Q: What chemical problem does this site on the sulfur reduction protein DsrE, from Pseudomonadota, pose for a nanobody?

A: It combines a greasy helix, an exposed strand edge and scattered acidic side chains, so a binder must cover nonpolar surface while finding partners for polar groups. All structures and binding changes here are computed predictions, and none is confirmed by measurement.

Q: These are the chains, with the nanobody numbered sequentially instead of by an antibody scheme.

Target: MRLCLLINPTDHWQHAVKYAHQLAMATEDKHQLIGVFFYGTAANIITDSQEQSKWQSLAKTPLYICRTMMDDFKLSDESLEQAFTVIGMAPWIGLMEQADRIVEII

Starting nanobody: QVQLQESGGGLVQAGGSLRLSCATSTHTFRILYLAWFRQAPGKEREFVAVLPSLGGRVDYANSVKNRFTISRDNAKNTVYLQMNSLKPEDTAVYYCAAFVTVRLLNFSILDANWGQGTQVTVSS

Computed backbone of the complex, before any changes:
């Protein structure tokens, strides 16, 4: 089953991101994670090197940070680890169209 | 679930314009994204444009950027795709899509809902 994770926090972004990481670790070997998208305030992961390091253990999973949110929040990608890729909505919507399941984590 | 009805397709000469409409059946569901896709004969369906429902910027496929504009009229529950400077390679069936959240205990599932499509044919 091809799976997308959309991280779209409604409260503290750290809680949603930490829960999403646990879910990704639990499902990576059972399903094909075709993308994890850090949307809304979850884009702030770019400012948290400790959290980025946790996500690096997901060797097969594409990790995407929303370019639009980075621009809106005036975030820099200078400290972004190589495991993460900044993409726009266009490629992400394409991935969601291809997925068998899309899980939104709030 | 959400029902989507596209209209406004047709035959147009290259360089011309069309406006597609997508009426949604209701706004009782949480629609996160409204989008247009297209499928040319013998090709896979491809992304065209996206409009986030709760704010955020629209985005476009590179092939249509600066020629197509996605918008909506919340009073009419209708999404539009304004297509200008049309080219023969824009010939396709255009589909409206809504990505709708279904809330569960600790997370949500997004379901894609599709219209039946509307044909756009651009003659040279």
């Amino acid at each position: 089953m091809r799976l997308c994770l959309l991280i779209n926090p409604t409260d503290h972004w750290q809680h949603a991101v930490k829960y999403a990481h646990q879910l990704a670790m639990a499902t990576e070997d059972k399903h094909q994670l075709i993308g994890v998208f850090f949307y809304g305030t979850a884009a702030n992961i770019i400012t948290d090197s400790q959290e980025q390091s946790k996500w690096q253990s997901l060797a097969k999973t594409p990790l995407y940070i929303c370019r639009t949110m980075m621009d809106d929040f005036k975030l820099s990608d200078e400290s972004l680890e190589q495991a993460f890729t900044v993409i726009g909505m266009a490629p992400w919507i394409g991935l969601m169209e291809q997925a068998d399941r899309i899980v939104e984590i709030i | 679930q959400v029902q989507l009805q596209e209209s406004g397709g047709g035959l147009v000469q290259a360089g011309g314009s069309l406006r597609l409409s997508c009426a949604t059946s209701t706004h009782t569901f949480r629609i996160l994204y409204l989008a247009w896709f297209r499928q040319a004969p013998g090709k896979e369906r491809e992304f065209v444009a996206v409009l986030p429902s709760l704010g955020g910027r629209v985005d476009y496929a590179n092939s249509v950027k600066n020629r197509f504009t996605i918008s909506r009229d919340n009073a009419k529950n209708t999404v539009y795709l304004q297509m200008n400077s049309l080219k023969p390679e824009d010939t396709a069936v255009y589909y409206c899509a809504a990505f709708v959240t279904v809330r569960l205990l600790n997370f949500s599932i997004l379901d894609a809902n599709w219209g039946q499509g509307t044909q756009v044919t651009v003659s040279s």

Taking this nanobody as the reference, how do D59G in CDR2 and L110R in CDR3 fare together?

A: Predicted binding is much weaker, with no reliable pose. In the reference, binder Asp59 hydrogen-bonds to the backbone of target Met89 and Ala90, while binder Leu110 pairs backbones with target Ile102 and packs against it. Glycine removes a hydrogen-bonding side chain and arginine brings charge to a nonpolar contact; either could be responsible.

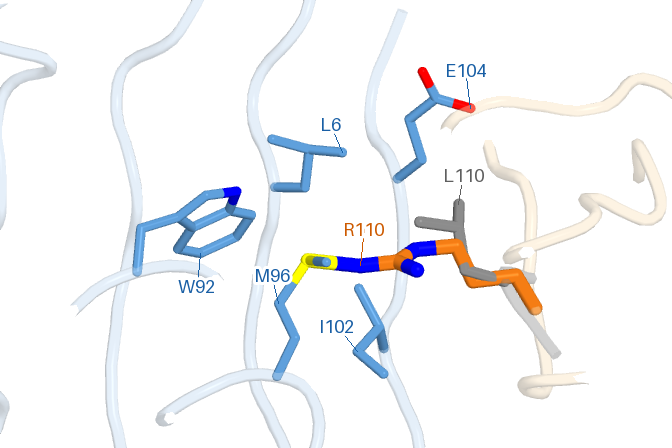
L110R near target Met96, Ile102 and Glu104, with the old side chain gray, the new one orange and target residues blue. Dashes in these pictures mark polar contacts in a single prediction; the text counts only contacts that most of the models share.

Q: What about Y33R in CDR1?

A: The calculation strongly disfavors it and cannot place the mutant confidently. Binder Tyr33 lies against target Met89, Ile93 and Met96, a patch that probably cannot compensate a buried charge.

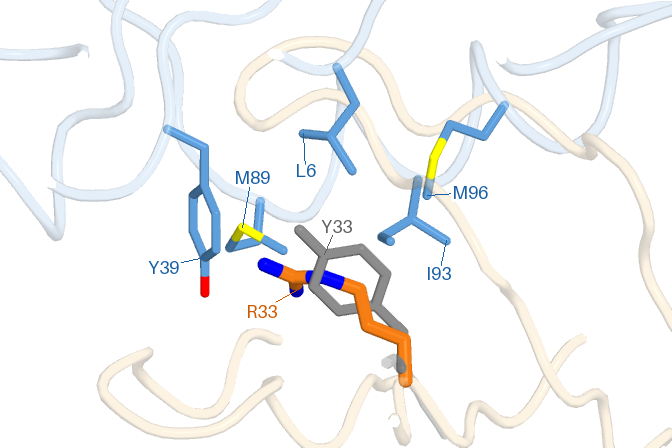
Y33R laid onto the earlier design's pose, near target Met89, Ile93 and Met96.

Q: And F99E in CDR3?

A: It is far inferior by the score. Binder Phe99 covers target Ile93, Met96 and Ile102, whereas the glutamate mutant has no dependable pose. Stripping water from a carboxylate among these side chains is likely costly.

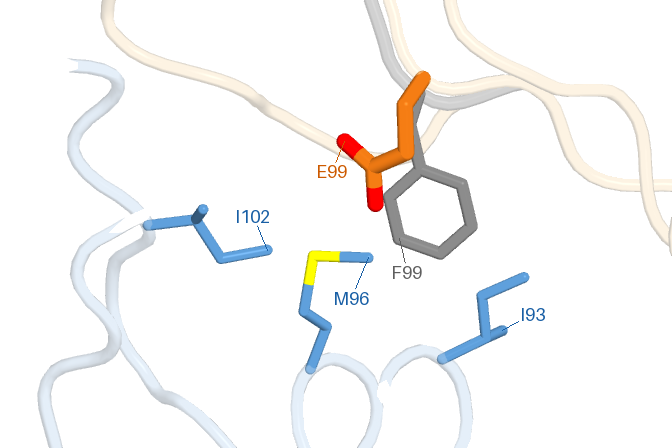
F99E beside target Ile93, Met96 and Ile102.

Q: What does I109F do in the same loop?

A: Predicted binding is essentially unchanged, so the reference stays. Phenylalanine touches target Arg101 and Val103 just as isoleucine does, while binder Arg103 loses target Ile106 and binder Phe107 loses target Val103. The extra bulk seems to buy nothing.

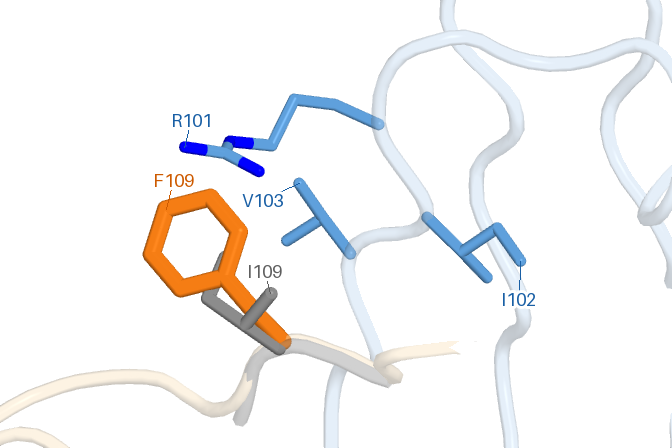
I109F with target Arg101, Ile102 and Val103.

Q: How does T101N, also in CDR3, compare?

A: It is disfavored by the calculation. Binder Thr101 only grazes target Glu104, and asparagine makes a hydrogen bond to it. However, Glu104 loses its salt bridge with binder Arg30 and its packing with binder Leu110, plausibly a poor exchange.

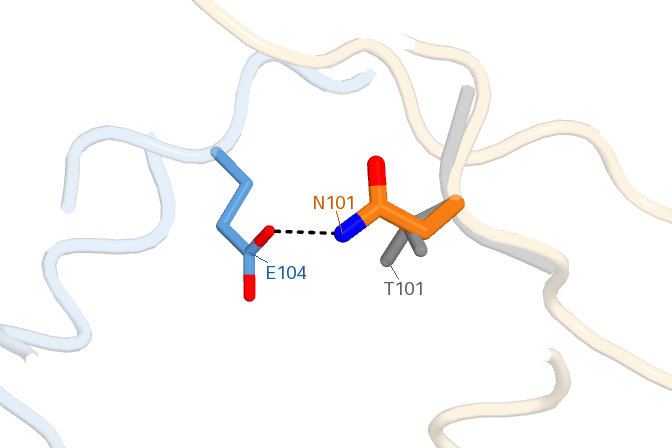
T101N next to target Glu104.

Q: And T101R?

A: Predicted binding is stronger, and this mutant becomes the reference. Where threonine hardly reaches, binder Arg101 forms a salt bridge with target Glu104. The Arg30 bridge disappears here too, but arginine, unlike asparagine, replaces the positive charge, which may explain the difference.

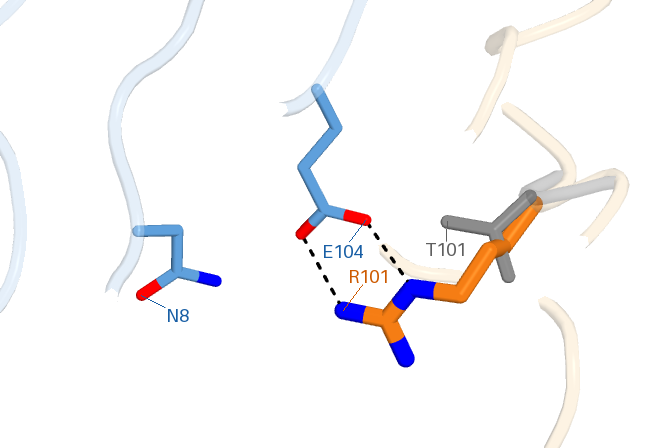
T101R near target Asn8 and Glu104.

Q: What happens with A35D in CDR1 plus I109R?

A: The pair is far inferior by the score, and its pose is uncertain. Binder Ala35 just brushes target Ile93, and binder Ile109 rests on target Arg101. An acid beside a hydrocarbon and two neighboring positive charges could each hurt, but their effects cannot be separated.

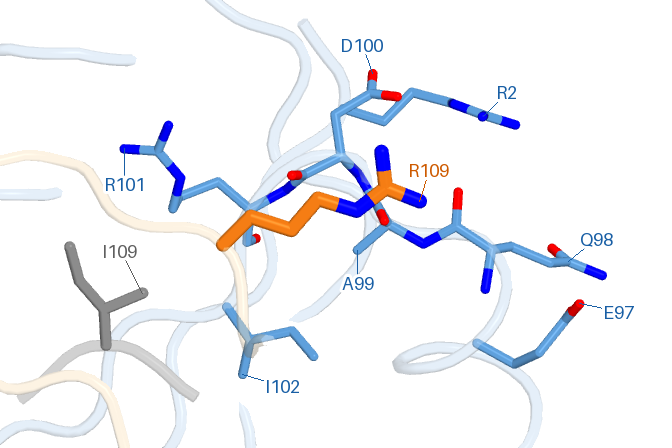
I109R laid onto the earlier design's pose, near target Asp100, Arg101 and Ile102.

Q: What of F99L with F107K, both in CDR3?

A: Predicted binding is far weaker, and no convincing complex emerges. Leucine may cover less of target Ile93, Met96 and Ile102 than binder Phe99 does, and lysine may be a poor substitute for binder Phe107 against target Val103. Neither can be blamed individually.

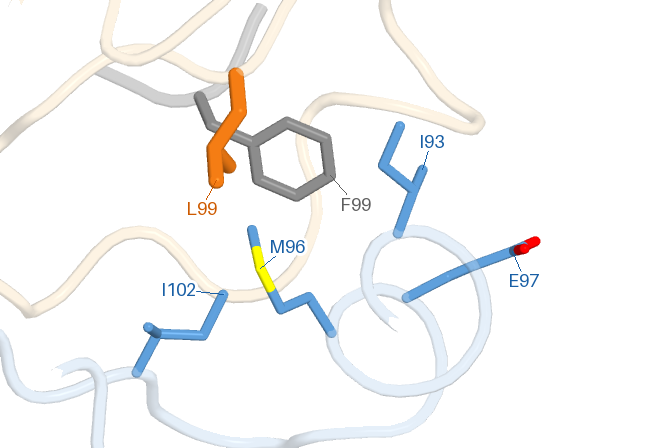
F99L among target Ile93, Met96, Glu97 and Ile102.

Q: How does D59F do?

A: The calculation disfavors it. The ring packs against target Thr68 and Met89, but aspartate's hydrogen bonds to the Met89 and Ala90 backbone vanish, and binder Phe99 loses target Ile93. Those backbone groups begin a helix, where exposed amides typically welcome a carboxylate, so added packing probably cannot compensate.

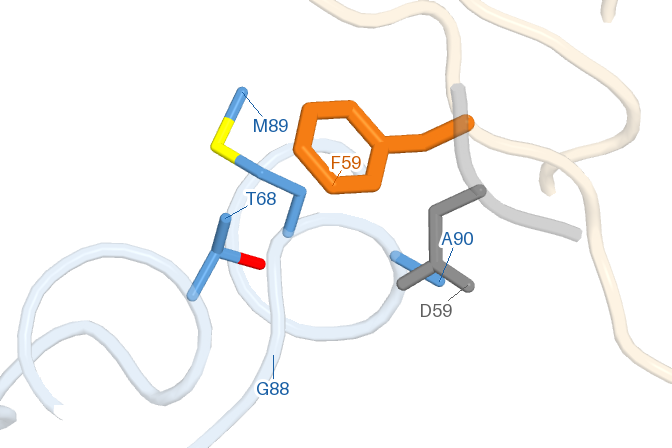
D59F near target Thr68, Gly88, Met89 and Ala90.

Q: And V50E in CDR2?

A: Predicted binding is much weaker, without a trustworthy pose. Binder Val50 sits against target Ile93, so glutamate presumably forces a charge into the nonpolar center of the interface.

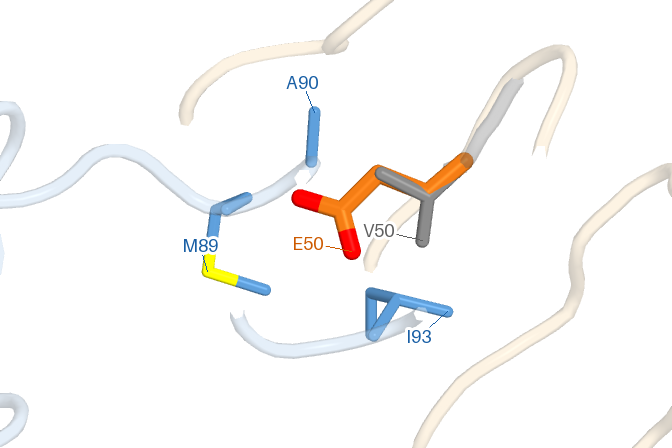
V50E laid onto the earlier design's pose, near target Met89, Ala90 and Ile93.

Q: What does P52D, in the same loop, do?

A: It is superior by the score and joins T101R in the reference. Proline has no lasting target contact, whereas binder Asp52 hydrogen-bonds to target Tyr39 and packs against it. Binder Val50 gains target Met89 and binder Arg57 gains target Met69, though binder Tyr33 loses Met89. This acid likely works because it has a polar partner; removing proline may also let the loop settle.

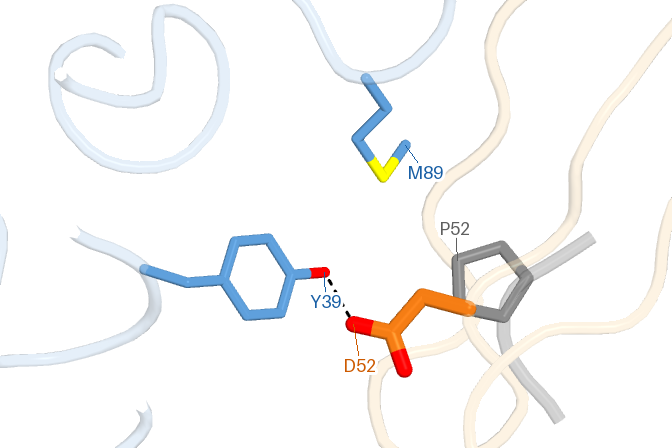
P52D with target Tyr39 and Met89.

Q: How about L32F in CDR1?

A: Predicted binding is weaker. Leucine only skims target Leu6, Asn8 and Glu104, while phenylalanine packs on Leu6, Asn8 and Tyr39. Yet binder Tyr33 loses Tyr39 and binder Leu110 loses Glu104, suggesting that the ring gains its contacts at other residues' expense.

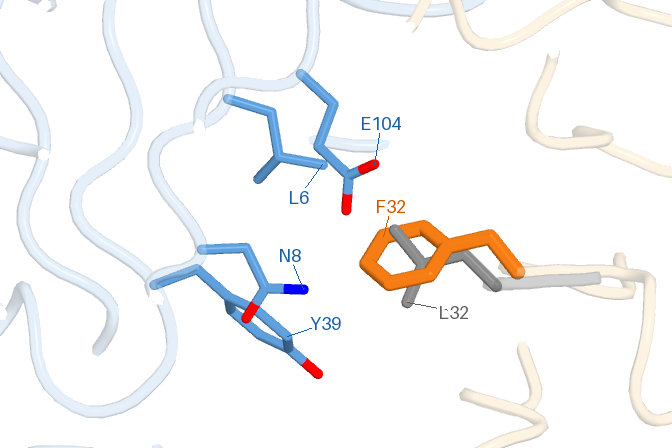
L32F near target Leu6, Asn8, Tyr39 and Glu104.

Q: What about Y33F together with S108L in CDR3?

A: The calculation favors this mutant, and both substitutions enter the reference. Binder Phe33 keeps tyrosine's contacts with target Tyr39, Ile93 and Met96 and adds Leu6 and Met89. Binder Leu108 retains serine's backbone hydrogen bond with target Glu104 and adds packing on Ile106. Meanwhile, binder Phe107 moves from target Val103 to Leu23, and binder Leu110 no longer packs on Glu104. Both substitutions remove a hydroxyl near nonpolar surface, which may help, but neither can be credited alone.

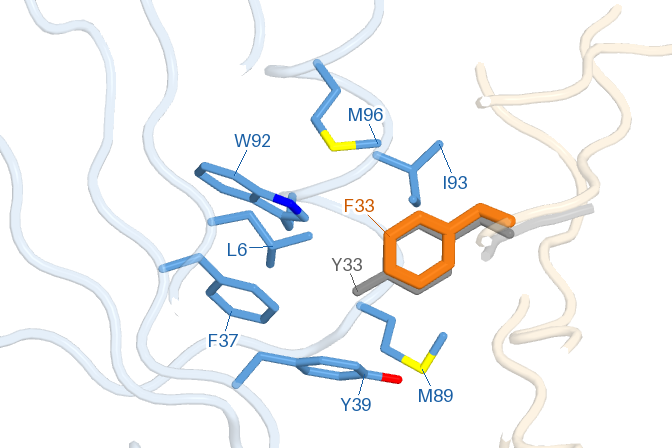
Y33F among target Leu6, Tyr39, Met89, Ile93 and Met96.

Q: How does D59Q compare?

A: It is inferior by the score. Glutamine preserves aspartate's hydrogen bonds to the backbone of target Met89 and Ala90 and also touches Gly88, but binder Phe33 loses Met89. Hydrogen bonding alone seems insufficient here; aspartate's charge or shorter reach may matter too.

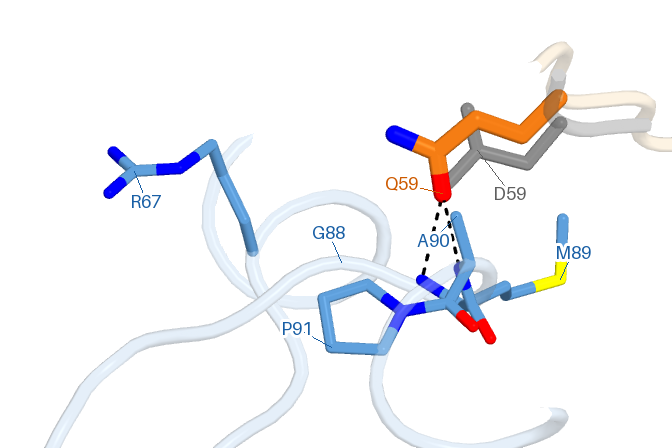
D59Q beside target Gly88, Met89 and Ala90.

Q: And D59M with L104I in CDR3?

A: Predicted binding is much weaker. Methionine still touches target Met89 but gives up the backbone hydrogen bonds and the Ala90 contact. Binder Leu104 scarcely meets target Arg101, and isoleucine makes no consistent contact. The other mutants at position 59 make losing aspartate the likelier cause, although this pair does not isolate it.

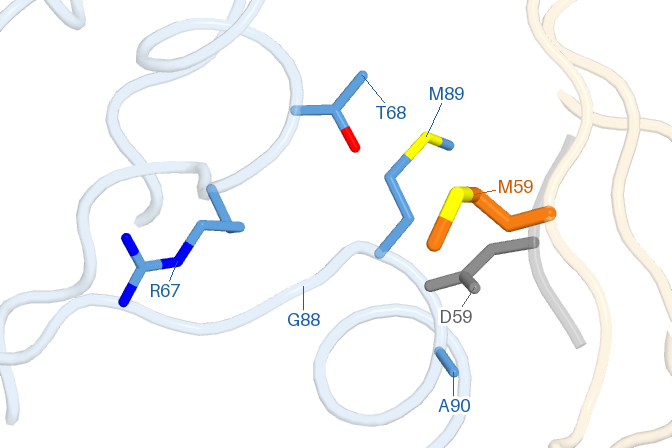
D59M near target Thr68, Gly88, Met89 and Ala90.

Q: What does N106H in CDR3 change?

A: The calculation is about neutral, and the reference stands. Neither asparagine nor histidine holds a contact with the target, consistent with a position outside the interface.

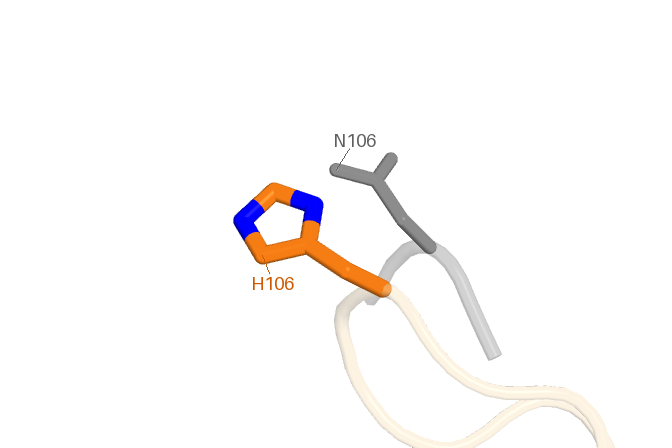
N106H, with no target residue close enough to be drawn.

Q: Which design is best overall?

A: The one carrying Y33F, P52D, T101R and S108L. Its predicted binding is far stronger than the starting nanobody's, and its interface is modelled with confidence.

Final nanobody: QVQLQESGGGLVQAGGSLRLSCATSTHTFRILFLAWFRQAPGKEREFVAVLDSLGGRVDYANSVKNRFTISRDNAKNTVYLQMNSLKPEDTAVYYCAAFVRVRLLNFLILDANWGQGTQVTVSS

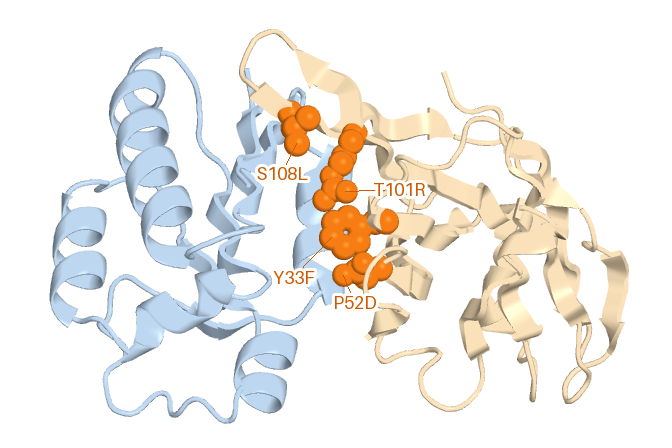
The whole final complex, with the target pale blue, the binder pale orange and side chains that differ from the start as orange spheres.

Q: So what does this target want from a binder?

A: The predictions favor nonpolar cover over target Met89, Ala90, Ile93 and Met96, supplied by binder Phe33, Val50 and Phe99 with framework Phe37 and Phe47. Along the strand edge, they favor backbone pairing from binder Leu108 and Leu110 to target Glu104 and Ile102, with those leucines also covering nonpolar neighbors.

Charges are favored where they have specific partners: binder Asp59 at the start of the helix, Asp52 at target Tyr39, and Arg101 at target Glu104. Binder Arg57 and Arg45 add salt bridges to target Asp72 and Glu97.

The calculations argue against charges at binder positions 33, 50 and 99, against replacing Asp59, against leaving target Glu104 without a positive partner, and against bulk that displaces existing contacts, as at binder position 32.